# A minibinder against a DUF4259 protein

The target is a DUF4259 domain-containing protein from Intrasporangiaceae.

Target sequence: MARVRTGPFENDDALDFLDQLEEAEPAERPVRVLRALRRVVGTEEYIDAPVMAEAVAAAAVVAASEDPEAVVGERYLPPWLDSDPLDVDEELEELASQALHRALRPDQNEWWELWEEAAATDDVTEVVSRYLEVFGD

Starting minibinder sequence: DSDDEEEEAEELFRIIRRIFFRAEILIDEAAEDGDEEIRERVRRLLQIILRLLMGLAAASDSPESFEIYRKMYRRFFRLARAFSEAQ

Computed backbone of the complex, before any changes:
């Protein structure tokens, strides 16, 4: 079954985040990405779907900065990412990996609950796993 | 007083988010299949979303709430347009 909305940028929360990155100075983008990732990594509180959607988009931006082939074919790929990829260090890569692993954990995770209700967790797991491969997971 | 209203608004936002998500997925199915039953379900979800957004507009007029309403109305109209195009 075709899943048009499983891509990391195929939702309004992701698009709003990407607009904020585009408007930001390129030097500020890693800080904004890191902030989005930290909101889901290490928290023991319930994570609302917009917060997780933003973190997943942030992780995809990190993956694309390391390996542009990872986002070939993704809908709504921001054009500035080709010309101004993030400068990814070990910390940013590790947080992106941890955020994607958190997204796939069902506990206290509204984002995952929504995919469960849509009976599409296999599809979204496949998408997220492709990005985790960039980070060697 | 105001804490209770904020908690009620947050709960309502979560309900609306779940309805949006379900409608968006069903629109993808309607575009692929053309099934009238799926289209009818989407119409009902869009009606519910609109009713909830209209009711929520009366709950608060803070700058933060207004921006959330604006984003949700934008999402609603985008979804309604996508549904119309899936015919």
């Amino acid at each position: 079954m075709a899943r048009v909305r499983t891509g990391p940028f195929e939702n309004d929360d992701a698009l709003d985040f990407l607009d904020q990155l585009e408007e930001a100075e390129p030097a500020e983008r890693p800080v904004r990405v890191l902030r989005a990732l930290r909101r889901v990594v290490g928290t023991e509180e319930y994570i609302d779907a917009p917060v997780m959607a933003e973190a997943v988009a942030a992780a995809a931006v990190v993956a694309a900065s390391e390996d542009p082939e990872a986002v070939v074919g993704e809908r709504y790929l921001p054009p500035w990412l080709d010309s101004d990829p993030l400068d990814v260090d070990e910390e940013l890569e590790e947080l992106a990996s941890q955020a994607l692993h958190r997204a796939l954990r069902p506990d206290q995770n509204e984002w995952w609950e929504l995919w469960e209700e849509a009976a599409a967790t296999d599809d979204v797991t496949e998408v997220v796993s492709r990005y985790l491969e960039v980070f060697g997971d | 007083d105001s804490d209770d209203e904020e908690e009620e608004a947050e709960e309502l936002f979560r309900i609306i988010r779940r309805i949006f998500f379900r409608a968006e997925i069903l629109i993808d199915e309607a575009a692929e299949d053309g099934d009238e039953e799926i289209r009818e379900r989407v119409r009902r979800l869009l009606q519910i979303i609109l009713r909830l957004l209209m009711g929520l507009a009366a709950a608060s007029d803070s700058p933060e709430s207004f921006e959330i309403y604006r984003k949700m109305y934008r999402r609603f109209f985008r979804l309604a347009r996508a549904f119309s195009e899936a015919q």

All structures and binding outcomes here are computed predictions, and none has been measured.

## Helix 1 and its charged partners

The first design mutates the binder's glutamate 24 to asparagine, aspartate 28 to glutamate and lysine 71 to methionine. Glu24 lies against target Arg5 and makes a backbone hydrogen bond to it. Asp28 touches target Val4 and forms a salt bridge with Arg5, while Lys71, on helix 3, pairs with target Asp16. The design is predicted to bind worse, so the starting sequence remains the running best. No reliable pose emerges. Losing the lysine's charge may matter, but the mutations cannot be separated.

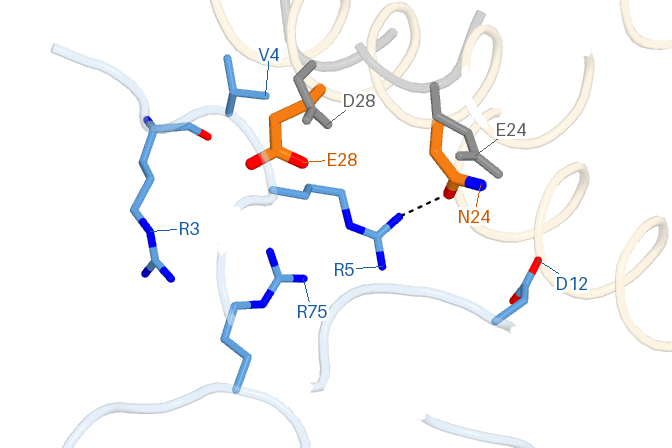
Aspartate 28 to glutamate and glutamate 24 to asparagine, with old side chains gray, new ones orange, and target Arg3, Val4, Arg5 and Asp12 blue. In every panel, a dashed line is a polar contact in that particular model; the text goes by what most predictions agree on, which may be fewer bonds.

The next design changes arginine 17 to tyrosine and arginine 22 to histidine, both on helix 1. Arg17 pairs with target Asp48 and Glu110 and rests on Pro50, whereas Arg22 has no lasting partner. The modelled interface improves, and this becomes the running best. Tyr17 hydrogen-bonds to target Asp13 and fits against Ala49, Pro50 and Leu114. His22 hydrogen-bonds to target Glu117 and touches Ala118. Rings with polar groups plausibly suit these mixed acidic and nonpolar patches, though either mutation could supply most of the gain.

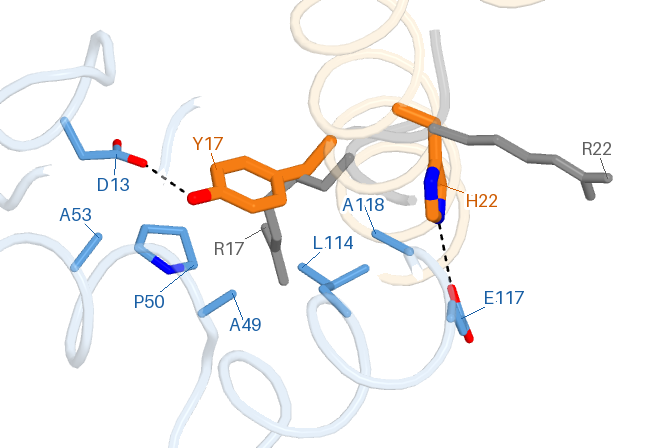
Arginine 17 to tyrosine and arginine 22 to histidine, with target Asp13, Ala49, Pro50, Leu114, Glu117 and Ala118.

Onto that design go arginine 18 to lysine, isoleucine 25 to threonine and arginine 75 to lysine. Arg18 lies across target Leu114 and bridges to Glu110, Glu113 and Glu117. Ile25 touches target Val4, and the binder's Arg75 pairs with target Asp12. Predicted affinity decreases, and the mutations are dropped. Lys75 preserves its pairing, but Lys18 keeps only Glu110 among its acidic partners, and Thr25 loses hold of the target. Lysine probably cannot span the glutamate cluster as arginine's broad guanidinium group does, and the lost nonpolar contact may add to the cost.

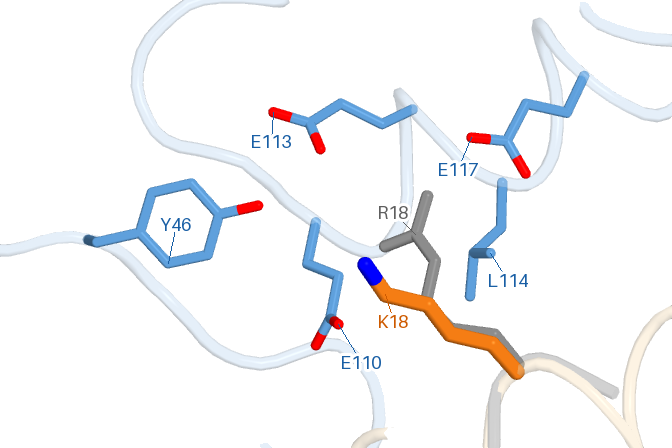
Arginine 18 to lysine, with target Glu110, Glu113, Leu114 and Glu117.

Isoleucine 15 to glutamate and aspartate 33 to threonine alter helix 1 residues that make no consistent contact with the target. The prediction is essentially unchanged, and the running best stands. Neither new side chain finds a partner. The binder's His22 slips off target Ala118, apparently at little cost.

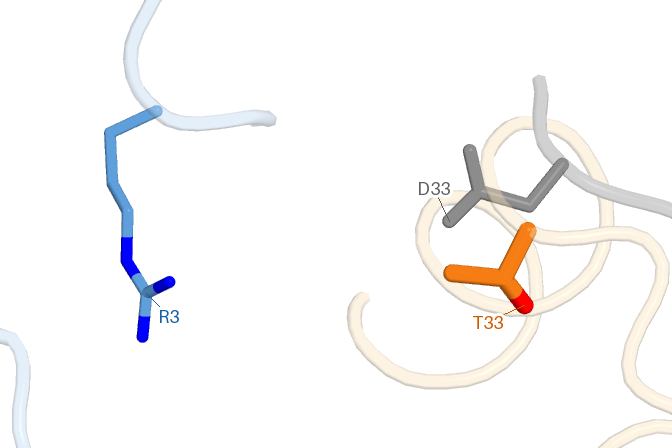
Aspartate 33 to threonine, with target Arg3.

Another design combines aspartate 28 to glutamate, glutamate 29 to lysine and aspartate 33 to glutamate. Asp28 pairs with target Arg5, Glu29 only grazes target Arg3 and Val4, and Asp33 is unengaged. Predicted binding stays about level, so nothing is carried forward. Glu28 keeps the salt bridge and reaches Arg3, while the other new residues make no stable contact. The longer acid seems to serve about as well as the shorter one.

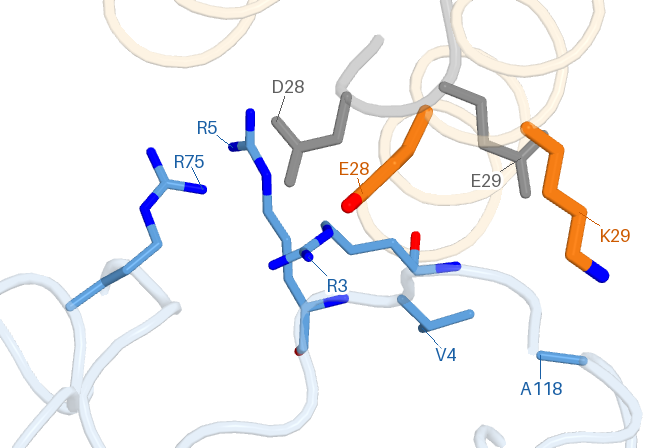
Aspartate 28 to glutamate and glutamate 29 to lysine, with target Arg3, Val4 and Arg5.

## Around target Leu114, Trp115 and Arg5

Phenylalanine 21 to leucine comes together with aspartate 28 to asparagine. Phe21, midway along helix 1, sits against target Leu114 and Trp115, and Asp28 offers its charge to target Arg5. The calculation strongly disfavors this design, and it is set aside. The binder no longer settles into a dependable position. It has given up both an aromatic ring and a charge, and either loss could be responsible.

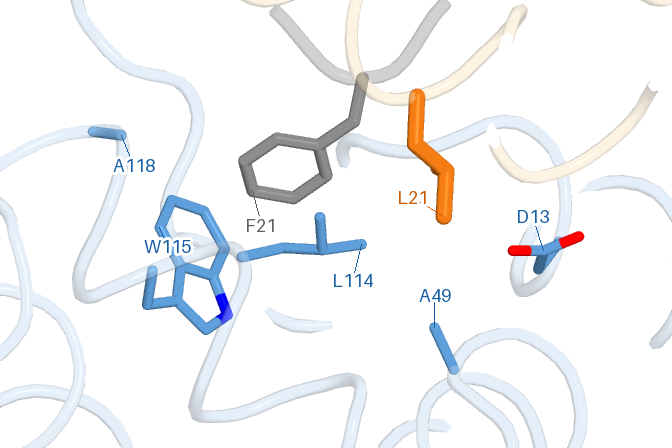
Phenylalanine 21 to leucine, with target Asp13, Ala49, Leu114, Trp115 and Ala118.

Phenylalanine 21 to tyrosine, made alone, adds a hydroxyl to the ring that meets target Leu114 and Trp115. This design is predicted to bind far worse than the running best, so Phe21 stays. There is no trustworthy pose to inspect, but a reasonable inference is that the hydroxyl lacks room or a hydrogen-bonding partner in this nonpolar patch.

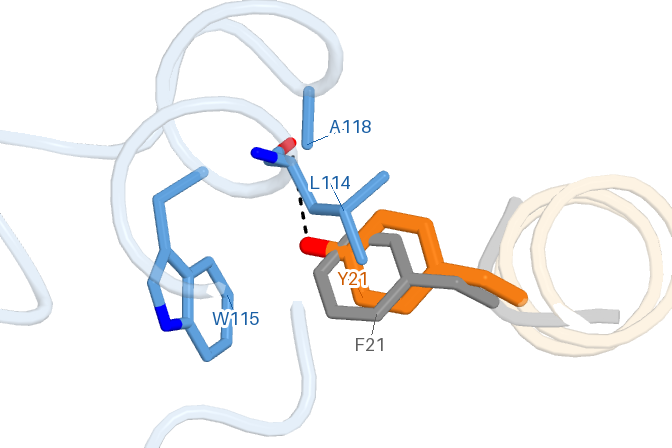
Phenylalanine 21 to tyrosine, with target Leu114, Trp115 and Ala118.

Aspartate 28 to glutamate returns, now with arginine 78 to histidine on helix 3. The old residues form salt bridges with target Arg5 and Asp12, respectively. The calculation shows no real preference, and the running best is retained. Glu28 touches target Val4 and pairs with Arg5 and the target's own Arg75, while His78 only brushes Asp12. The binder's Glu24 also gains a bridge to Arg5. Either the Arg78 bridge contributes little, or the new pairings make up for it.

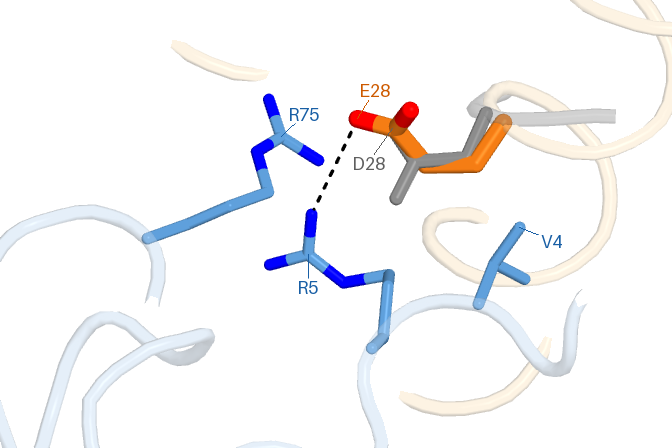
Aspartate 28 to glutamate, with the target's Val4, Arg5 and Arg75.

Phenylalanine 21 to methionine puts a flexible, nonpolar chain in place of the ring lying on target Leu114 and Trp115. Predicted affinity decreases sharply, and the mutation is discarded. The binder cannot be placed with confidence. Hydrophobicity alone appears insufficient here, which suggests that the ring's flat, rigid shape matters.

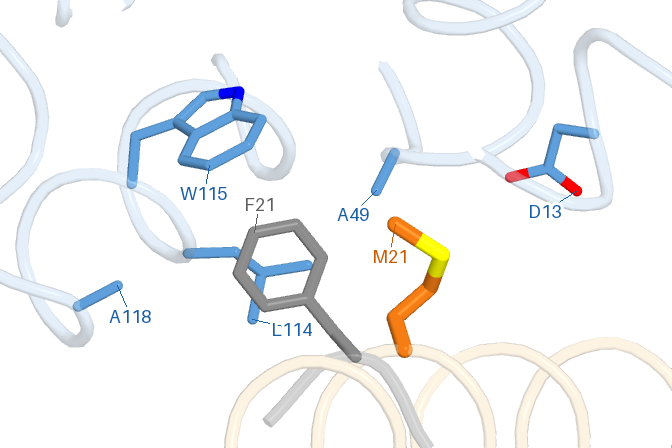
Phenylalanine 21 to methionine, with target Asp13, Ala49, Leu114, Trp115 and Ala118.

Phenylalanine 21 to glutamate presents a charge to the same target residues, Leu114 and Trp115. The modelled interface deteriorates severely, leaving the running best in place. Again no convincing pose is found. A carboxylate would probably be costly to bury, particularly on so acidic a surface, and it cannot replace the ring's packing.

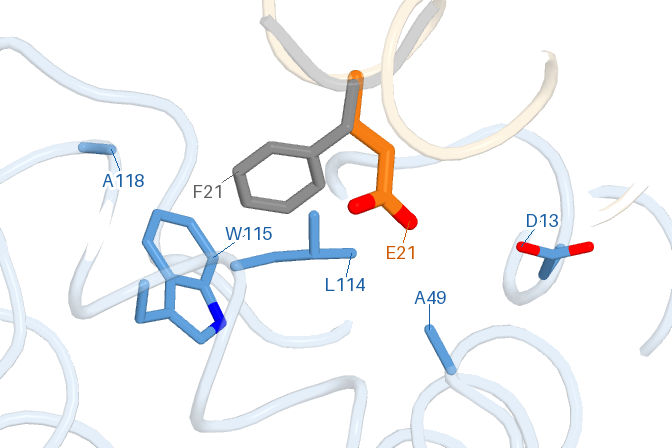
Phenylalanine 21 to glutamate, laid onto the earlier design's pose, with target Asp13, Leu114 and Trp115.

The following design makes arginine 18 to lysine, aspartate 28 to glutamine and arginine 78 to tyrosine. Arg18 engages target Glu110, Glu113 and Glu117, Asp28 pairs with target Arg5, and Arg78 with target Asp12. It is predicted to bind much worse and is not kept. Its placement is too uncertain for contacts to be read. Weakening several charged attachments at once is a plausible cause, with no single mutation isolated.

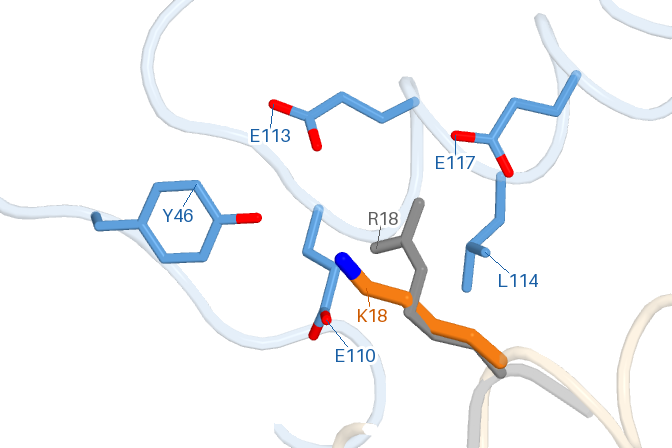
Arginine 18 to lysine, with target Tyr46, Glu110, Glu113, Leu114 and Glu117.

## Along the target's N-terminal loop

Glutamate 24 to valine is paired with methionine 54 to glutamate. Glu24 leans on target Arg5 but also sits near the like-charged Asp12, while Met54, on helix 2, has no regular target contact. The calculation favors this design, which becomes the running best. Val24 still lies against Arg5, and Glu54 stays out of the interface. The binder's Arg75 shifts its pairing from target Asp12 to Asp13 and Asp16. Relief of charge repulsion at position 24 is an attractive explanation, although a contribution from Glu54 cannot be excluded.

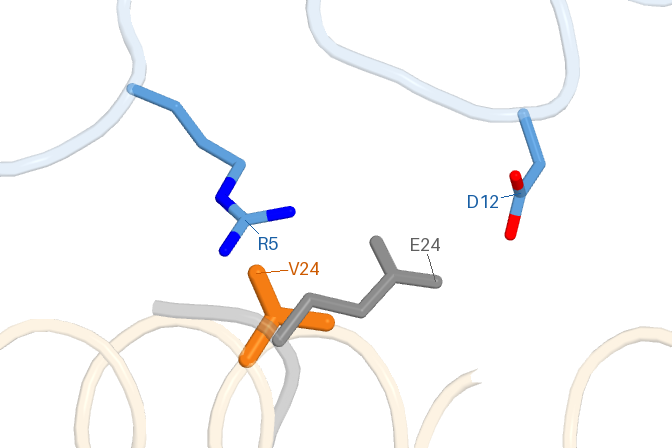
Glutamate 24 to valine, with target Arg5 and Asp12.

Glutamate 32 to tryptophan places a large ring near the end of helix 1, where the old residue has no settled partner. Predicted affinity decreases, so Glu32 is retained. Trp32 does reach target Met1, Ala2 and Arg3, while the binder's Arg18 loses a hydrogen bond to target Tyr46. Packing against a presumably mobile chain end may offer too little to offset a disturbance elsewhere.

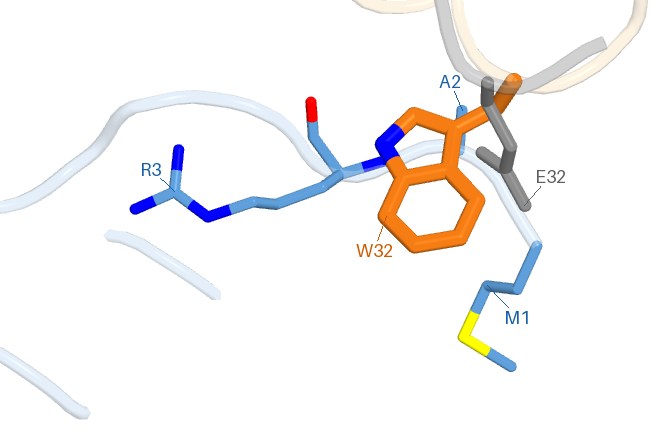
Glutamate 32 to tryptophan, with target Met1, Ala2 and Arg3.

Isoleucine 25 to leucine moves the branch point of a side chain that touches target Val4 and Ala118 in the running best. The design is predicted to bind better and is carried forward. Leu25 now rests on target Arg5, and the binder's Asp28 also closes against that residue. Since size and hydrophobicity hardly change, the gain probably comes from shape, with leucine fitting more comfortably along the arginine.

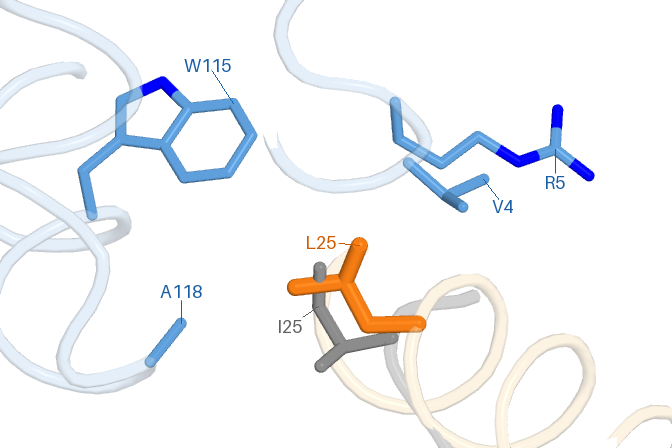
Isoleucine 25 to leucine, with target Val4, Arg5, Trp115 and Ala118.

## Helix 3 and the middle of helix 1

Phenylalanine 66 to isoleucine and phenylalanine 77 to isoleucine replace helix 3 rings that have no sustained contact with the target. Predicted affinity holds roughly steady, and the running best keeps both phenylalanines. The isoleucines do not engage the target either, consistent with these positions lying outside the binding face.

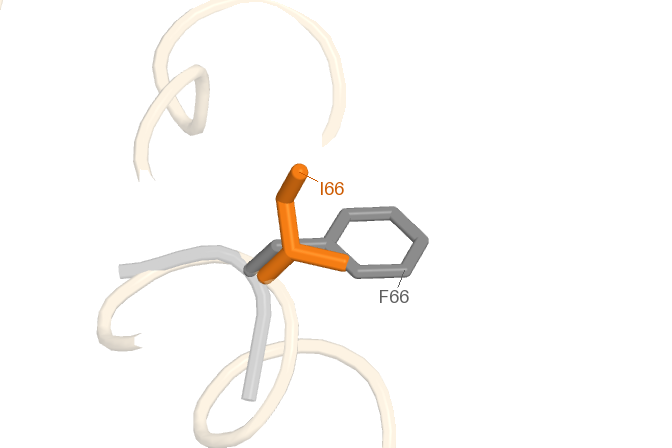
Phenylalanine 66 to isoleucine, with no target residue near enough to draw.

Next come phenylalanine 20 to histidine, valine 24 to alanine and alanine 86 to leucine. Phe20 skims target Asp12, Val24 lies against target Arg5, and Ala86 has no target partner. The modelled interface improves, giving a new running best. His20 remains marginal and Leu86 unengaged, but Ala24 makes a backbone hydrogen bond to Arg5. The binder's Asp28 also hydrogen-bonds to the Arg5 backbone, and Leu25 adds contacts with target Val4 and Trp115. A smaller residue at position 24 may let the loop settle closer, though the credit belongs to the mutations as a group.

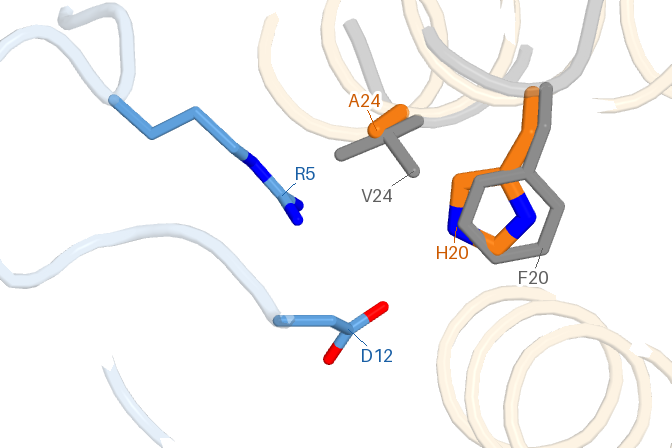
Valine 24 to alanine and phenylalanine 20 to histidine, with target Arg5 and Asp12.

On this background, phenylalanine 21 to tyrosine is combined with glutamate 32 to leucine and arginine 75 to serine. Phe21 meets target Leu114 and Trp115, and Glu32 now touches target Ala2. The binder's Arg75 lies on target Asp12 and pairs with Asp13 and Asp16. The calculation heavily disfavors the design, and it is dropped. Tyr21 keeps the ring's partners and Leu32 reaches Ala2 and Arg3, but Ser75 offers only a hydrogen bond to Asp12. Binder Phe13 and His22 lose target Pro50 and Ala118, respectively, and Ala24 loses its backbone hydrogen bond. Given its earlier result alone, tyrosine is a likely contributor, perhaps compounded by the missing salt bridges.

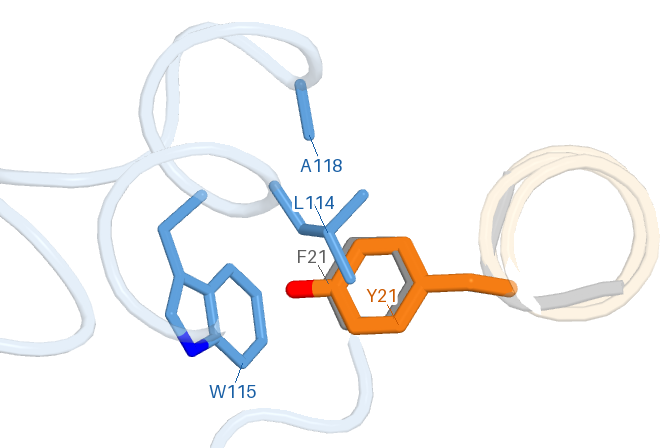
Phenylalanine 21 to tyrosine, beside target Leu114, Trp115 and Ala118.

## The whole interface

The best design overall carries Tyr17, His20, His22, Ala24, Leu25, Glu54 and Leu86. It is predicted to bind far better than the starting minibinder, and its interface is modelled with confidence.

Final sequence: DSDDEEEEAEELFRIIYRIHFHAALLIDEAAEDGDEEIRERVRRLLQIILRLLEGLAAASDSPESFEIYRKMYRRFFRLARAFSELQ

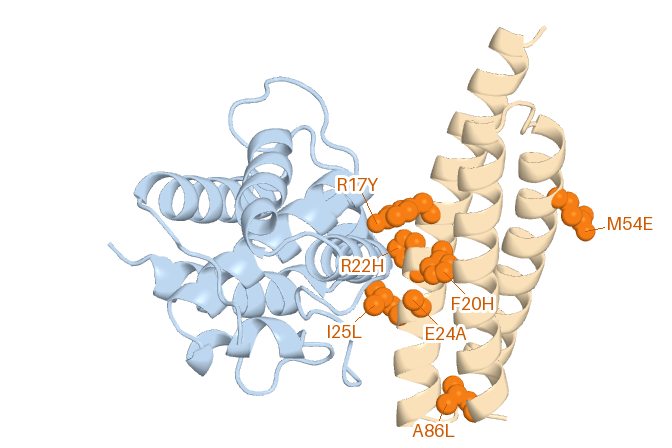
The final complex, with the target pale blue, the binder pale orange and side chains that differ from the start as orange spheres.

The predictions favor a binder whose first helix presents a nonpolar center flanked by complementary charges. The clearest preference is for phenylalanine at position 21, against target Leu114 and Trp115. Beside it, Tyr17 and His22 are favored as a pair, combining packing with hydrogen bonds to target Asp13 and Glu117.

Toward the target's Val4 and Arg5, the favored arrangement is a small, uncharged residue at position 24, leucine at 25 and an acid at 28, where aspartate and glutamate appear comparable. The target's acidic residues are met by binder arginines: Arg14 with Asp48, Arg18 with Glu110, Glu113 and Glu117, Arg75 with Asp13 and Asp16, and the apparently more replaceable Arg78 with Asp12. Support for these charged positions comes from modelled contacts and combined mutations, so their individual worth is uncertain.

The predictions argue against replacing Phe21, even with tyrosine, against tryptophan at position 32, and against weakening several salt bridges together.